# Minibinder substitutions against a BrnT family toxin

The target is a bacterial BrnT family toxin.

Target sequence: MNLIYNGFEWDKGNTDKSFLKHGVSCEEAEQIFGLDPFIFEDSKHSTLQEKRFIALGETISAKLLFIAFTLRKNLLRIISARPMSQKERTWHENQRKKESF

Starting binder: MMSPADRRLQAELIAELRRAIPEAEISQERIIFENLLIAVQEGLSGEHLAKGREFLREYRRTRSPEALQELARFVRVMHRALQ

Predicted starting complex, target first:
């Protein structure tokens, strides 16, 4: 799906969280949103007040990330960013087959 | 080896991107332009440089979300090809 957002929301609650827990920097997490990620609504964690989403994407260096996020006042707030699981990597690879320009 | 014509196109596209990045109105636009700039600086072929410029100019002309997404897809494929 395509989402429109004006920027990213960072504060003390999320700035260091993914780096300390998973070794994923804010820069890496933001980067995947400029490299054509797959985006899904996370219906299990969405509420009427706040939709939650999942992005599966890659960094420039081909690091494969799973990112949970929400939209707040048109800002993208990353909740967590971690490396993809094996299942997620296999799915992602299958979606990306036979791309060229 | 990059031809003189390809080097001129590379330099022109770098300059165009460097002007566009600070003018970007949303982070999504800025990040995609920055990722394209990195690929261009790493050495795209002349054919890919021309395509990159076409995708960039189509987005800037239309400002459509679809054109921005196509540019982002092009940039991702270019980075994979450069690996």
């Amino acid at each position: 799906m395509n989402l429109i957002y004006n920027g990213f929301e960072w504060d003390k609650g999320n700035t260091d969280k993914s780096f300390l827990k998973h070794g994923v920097s804010c820069e890496e997490a933001e980067q995947i949103f400029g490299l054509d990620p797959f985006i899904f609504e996370d219906s299990k964690h969405s509420t009427l007040q706040e939709k939650r989403f999942i992005a599966l994407g890659e960094t420039i260096s081909a690091k494969l990330l799973f990112i949970a996020f929400t939209l707040r006042k048109n800002l993208l707030r990353i909740i967590s960013a971690r490396p993809m699981s094996q299942k997620e990597r296999t799915w992602h690879e299958n979606q990306r087959k036979k791309e060229s320009f | 080896m990059m031809s003189p014509a390809d080097r001129r196109l590379q330099a022109e596209l770098i300059a165009e991107l460097r002007r566009a990045i600070p003018e970007a109105e949303i982070s999504q636009e800025r990040i995609i332009f920055e990722n394209l700039l990195i690929a261009v600086q790493e050495g795209l072929s002349g054919e890919h440089l021309a395509k990159g410029r076409e995708f960039l100019r189509e987005y800037r002309r239309t400002r459509s979300p679809e054109a921005l997404q196509e540019l982002a897809r092009f940039v991702r494929v270019m980075h994979r090809a450069l690996q």

Every structure and effect described here is computed, and none rests on a binding measurement.

## Glu54Ala + Ala72Ser + His79Leu

What do these three substitutions do to the starting design? Together they are predicted to be advantageous, and the mutant becomes the reference, the design that is edited next and used for comparison.

Binder position 54, in helix 3, has no lasting target contact either way. In helix 4, Ser72 rests against the target's Asp36 as alanine did, while Leu79 trades histidine's packing on target Ile60 for light contact with Leu35 and Ile60. Leucine plausibly suits that nonpolar pair, but no single substitution can take the credit.

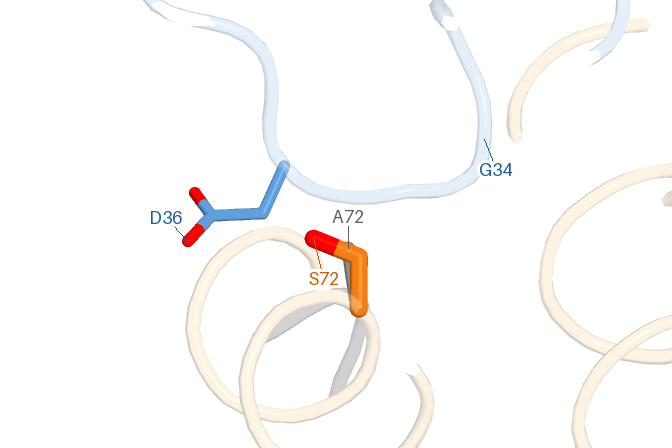
Ala72Ser near target Gly34 and Asp36, with the old side chain gray, the new one orange and target residues blue. Only one of the repeated predictions is pictured each time, with dashes for its possible hydrogen bonds; the text follows the consensus of the predictions, so the two can differ.

## Arg73Ile

Can isoleucine stand in for this helix 4 arginine? The mutant comes out far behind in the prediction. Both side chains lie against target Asp36 and Phe101, so the local contacts do not explain the drop. Elsewhere, the binder's Ile26, Ser72 and Arg80 lose packing, which may reflect a shifted fit.

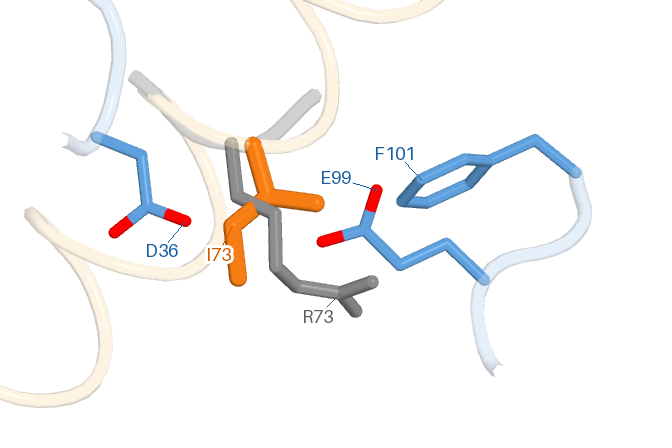
Arg73Ile with target Asp36, Glu99 and Phe101.

## Glu25Arg + Asn35Tyr

How does a loop charge reversal fare alongside a tyrosine in helix 2? This is a better predicted binder and becomes the reference.

Arg25 only grazes target Asn6. Tyr35 gives up asparagine's hydrogen bond to the target's Gly34 backbone but spreads across Gln31, Gly34, Leu35 and Ile60, a largely nonpolar patch that should suit a broad ring. The binder's Ser27 also gains hydrogen bonds to target Asn6 and Gly7. Either substitution could contribute.

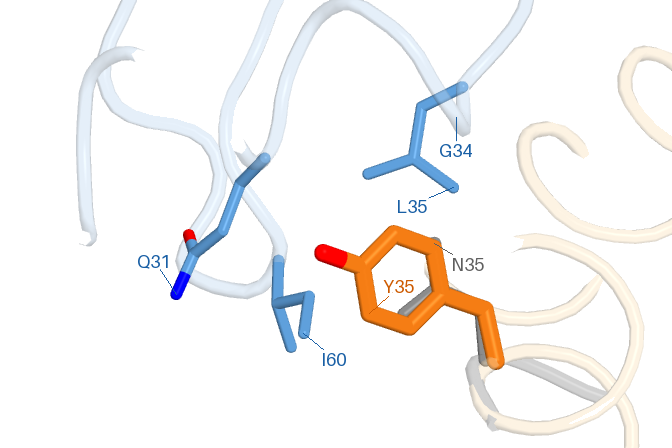
Asn35Tyr with target Gln31, Gly34, Leu35 and Ile60.

## Gln28Ala + Pro65Val + Arg73Lys

What follows from changing helices 2 and 4 together? The combination is predicted to be very damaging. Binder Gln28 hydrogen bonds to the backbone of target Leu3 and Tyr5, which alanine's methyl group cannot do. Val65 keeps proline's contacts with target Asn2 and Ile4, and Lys73 keeps arginine's while adding Glu99. The missing glutamine bonds are a plausible cause, though not an isolated one.

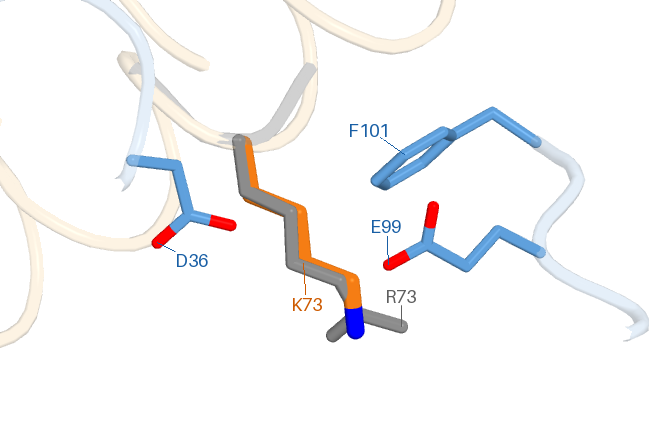
Arg73Lys with target Asp36, Glu99 and Phe101.

## Gln28Ala + Ile31Ala + Tyr35His

Can helix 2 manage with three smaller side chains? The result is a much poorer predicted binder, with no reliable placement on the target. New contacts therefore cannot be read. The substitutions remove Gln28's bonding amide, trim the lightly engaged Ile31 and shrink the ring that covered target Leu35 and Ile60.

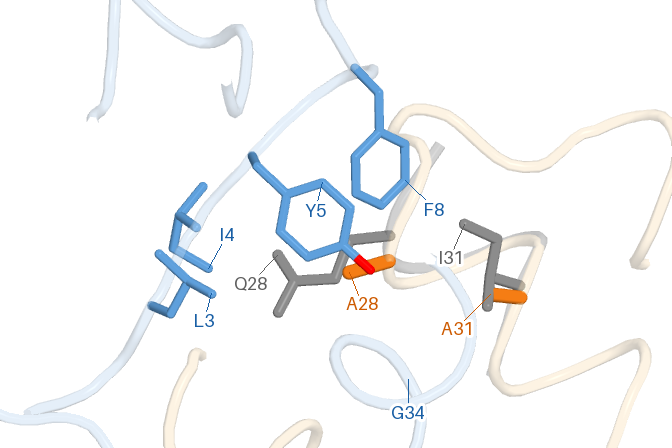
Gln28Ala and Ile31Ala, with the mutant laid onto the earlier design's pose, beside target Leu3, Ile4, Tyr5, Phe8 and Gly34.

## Tyr35Gln

What if binder position 35 alone becomes glutamine? The prediction puts this mutant far behind the reference. Gln35 still touches target Gly34, Leu35 and Ile60 and hydrogen bonds to the Gln31 backbone, but the binder's Ser27 loses bonds it made in the reference. A slim polar side chain probably covers this patch less well than tyrosine's large ring.

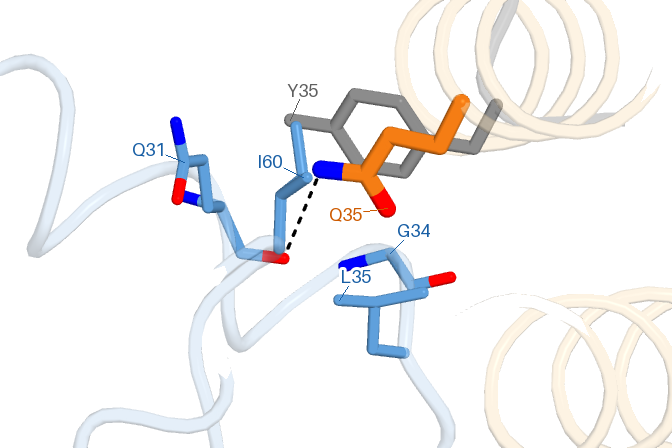
Tyr35Gln with target Gln31, Gly34, Leu35 and Ile60.

## Phe55Leu + Pro65Glu + Glu66Gln

How do substitutions facing both ends of the target chain play out? They are predicted to be strongly damaging. In helix 3, Leu55 loses phenylalanine's contact with the target's terminal Phe101. In helix 4, Glu65 retains target Ile4 but not Asn2, and Gln66 drops glutamate's hydrogen bond to Asn2. Any of these losses could matter.

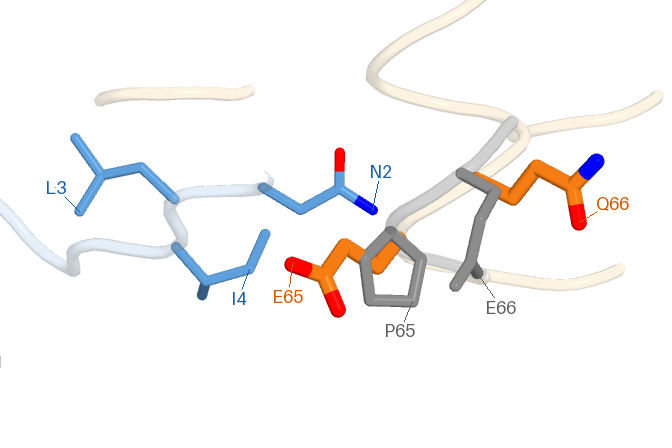
Pro65Glu and Glu66Gln with target Asn2, Leu3 and Ile4.

## Tyr35Lys + Arg76Tyr

Can a tyrosine and a positive charge trade places? The mutant falls far behind in the prediction, and its binding position is uncertain. In the reference, Arg76 of helix 4 forms salt bridges with target Asp36, Glu58 and Glu99, which tyrosine cannot supply. Lys35, meanwhile, brings a charge to the side of the binder that faced the target's nonpolar Leu35 and Ile60.

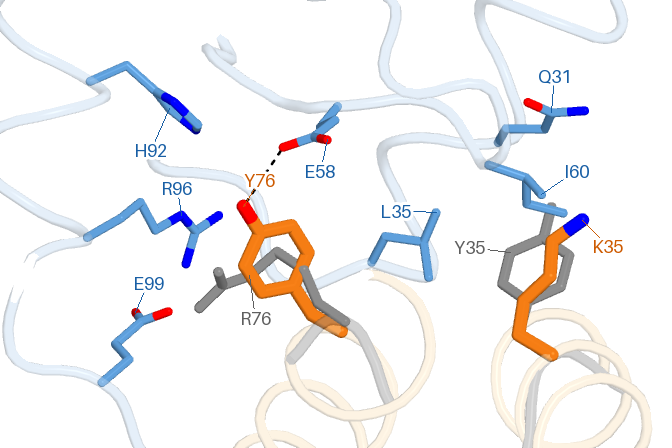
Arg76Tyr and Tyr35Lys with target Gln31, Leu35, Glu58, Ile60, His92, Arg96 and Glu99.

## Ile26Val + Ile32Val

Does trimming one carbon from each of two isoleucines matter? The pair makes a poorer predicted binder. Val26, in the loop, still meets target Asn6, and Val32, in helix 2, still meets Gly34. However, the binder's Ser27 loses hydrogen bonds to target Asn6, and Gln28 loses one to Leu3, so the smaller side chains may seat this segment differently.

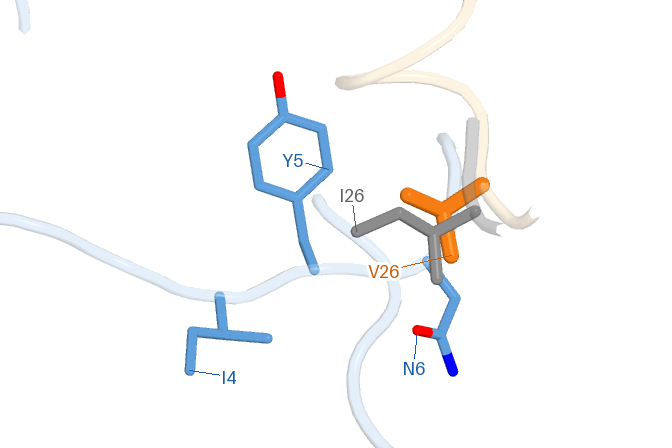
Ile26Val with target Ile4, Tyr5 and Asn6.

## Gln28Val + Phe74Ile + Val77Ile

What do three branched, nonpolar replacements bring? Their predicted effect is severely damaging. Val28 touches target Tyr5 but cannot reproduce glutamine's hydrogen bonds, and it loses Ile4. In helix 4, Ile74 and Ile77 both stay against target Phe101, although position 77 no longer reaches Glu99. Suspicion again falls on position 28, without singling it out.

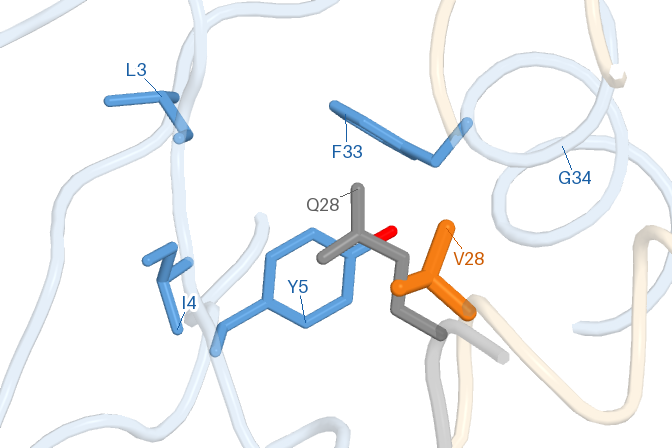
Gln28Val with target Leu3, Ile4, Tyr5, Phe33 and Gly34.

## Arg76Glu

What happens when the charge at binder position 76 is reversed? The mutant is a far poorer predicted binder, and no dependable docking arrangement emerges. Arginine sat among the target's acidic Asp36, Glu58 and Glu99. Glutamate would presumably turn those attractions into repulsion, outweighing any benefit from the target's nearby Arg96.

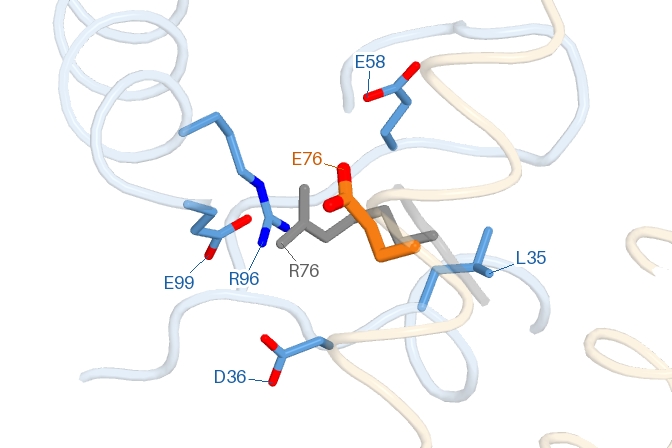
Arg76Glu with target Leu35, Asp36, Glu58, Arg96 and Glu99.

## Ile31Ser

How does a small polar residue fare at this helix 2 position? It comes out ahead in the prediction, and the mutant becomes the reference. Ile31 only brushed target Tyr5, Phe8 and Gly34, and Ser31 has no persistent partner. The binder's Ser27 even loses a hydrogen bond to target Asn6, so the contacts do not account for the gain.

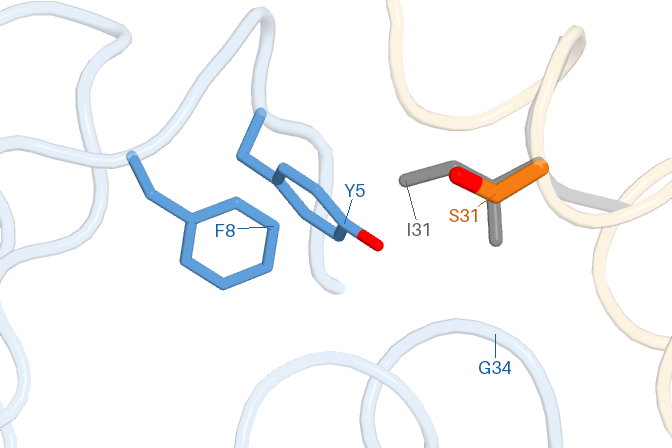
Ile31Ser with target Tyr5, Phe8 and Gly34.

## Gln28Ser + Leu79Lys

Can serine and lysine fill these two positions? The pair is predicted to be highly damaging. Ser28 makes a backbone-to-backbone hydrogen bond with target Tyr5 but loses Leu3 and Ile4, perhaps for lack of reach. Lys79 keeps target Ile60 and loses Leu35, placing a charge by a nonpolar patch. The neighboring binder residue Arg80 also loses its bonds to the backbone of target Thr59 and Ile60.

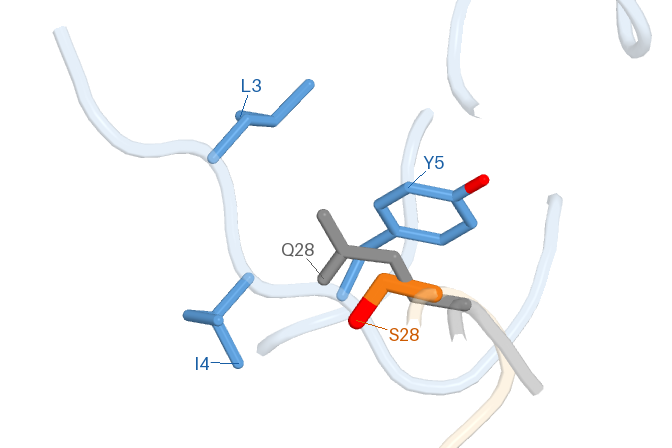
Gln28Ser with target Leu3, Ile4 and Tyr5.

## Phe74Gln + Arg80Tyr + Gln83Met

What comes of reworking the binder's C-terminal stretch? In the prediction, this mutant lands far behind. Gln74 lets go of target Phe101. Tyr80 has no stable contact, whereas arginine formed a salt bridge with target Glu58 and hydrogen bonds to the Thr59 and Ile60 backbone. Met83 exchanges glutamine's hydrogen bond to target Ile60 for packing on Ala62, which seems little compensation.

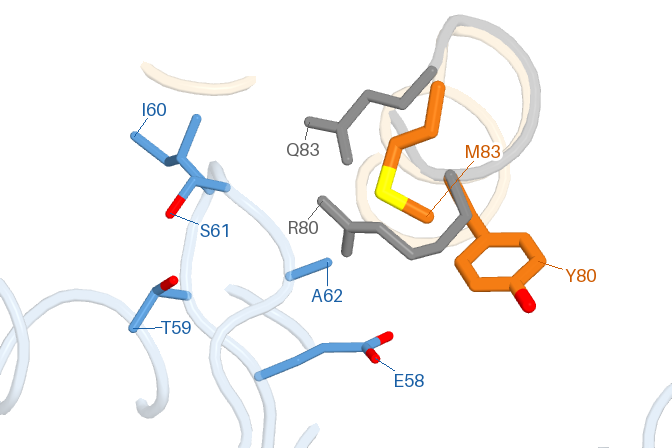
Arg80Tyr and Gln83Met with target Glu58, Thr59, Ile60, Ser61 and Ala62.

## Leu68Val + Phe74Leu + Arg76Phe

How does helix 4 respond to three nonpolar replacements? They yield a much poorer predicted binder. Val68 sits more firmly on target Ile4 than leucine did, but Leu74 loses Phe101. Phe76 lies against target Leu35, Asp36, Glu58 and Arg96 without arginine's salt bridges. As Arg76Glu also suggests, this acidic site probably needs a positive partner.

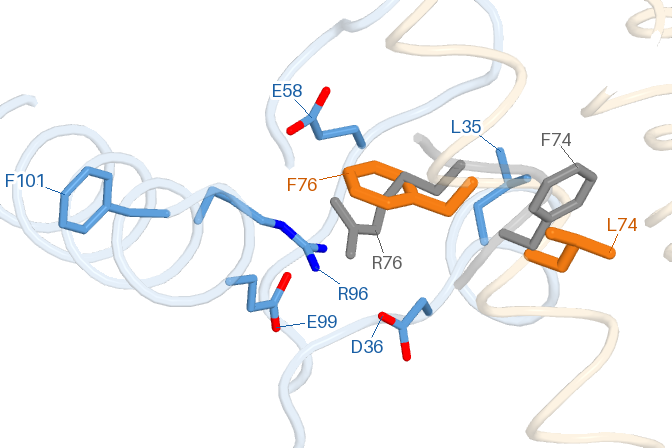
Arg76Phe and Phe74Leu with target Leu35, Asp36, Glu58, Arg96, Glu99 and Phe101.

## Pro65Val + Leu68Met

What about two substitutions near the start of helix 4? They are predicted to be tolerated, with essentially no change, and the reference stays. Val65 preserves contact with target Asn2 and Ile4. Met68 skims target Leu3 and Ile4, where leucine skimmed Ile4, and binder Glu66 loses its hydrogen bond to Asn2. This makes Pro65Val a less likely cause of the earlier drop with Gln28Ala + Pro65Val + Arg73Lys.

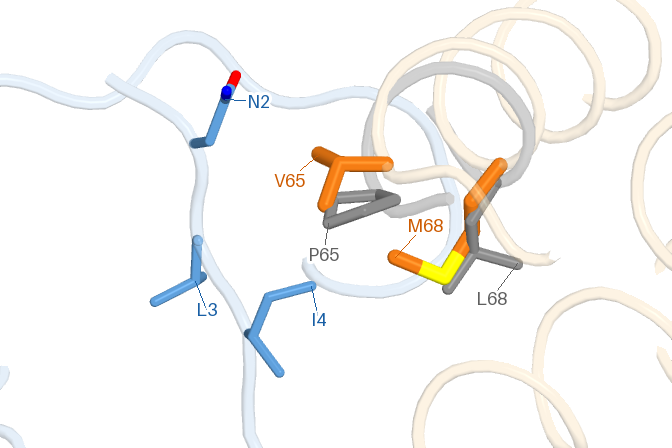
Pro65Val and Leu68Met with target Asn2, Leu3 and Ile4.

## The resulting design

The best design overall carries Glu25Arg + Ile31Ser + Asn35Tyr + Glu54Ala + Ala72Ser + His79Leu. It comes out far ahead of the start in the prediction, and its interface is modelled with confidence.

Final binder: MMSPADRRLQAELIAELRRAIPEARISQERSIFEYLLIAVQEGLSGEHLAKGRAFLREYRRTRSPEALQELSRFVRVMLRALQ

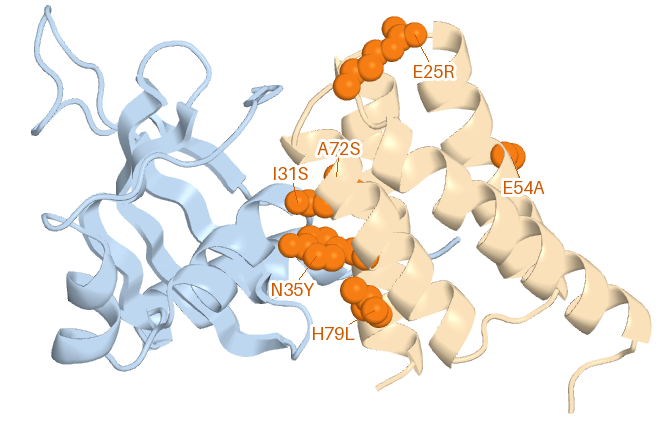
The whole final complex, with the target pale blue, the binder pale orange and side chains that differ from the start as orange spheres.

## What this target asks of a binder

The predictions favor arginine at binder position 76, facing the target's Asp36 and Glu99, and a large aromatic, tyrosine, at 35, covering target Gly34, Leu35 and Ile60. They also prefer arginine to isoleucine at 73 and serine to isoleucine at 31, though the contacts explain neither preference.

Less certainly, because the evidence comes from combined substitutions, they favor a long hydrogen-bonding side chain, glutamine, at 28 for the backbone of target Leu3 and Tyr5. The same caution applies to nonpolar Leu79 beside target Leu35 and Ile60, Arg80 for target Glu58 and the adjoining backbone, and aromatic Phe55 and Phe74 against target Phe101.

The predictions argue against removing or reversing the charge at 76, replacing the tyrosine at 35 with a smaller polar or charged residue, shortening Gln28, and trimming Ile26 and Ile32 together.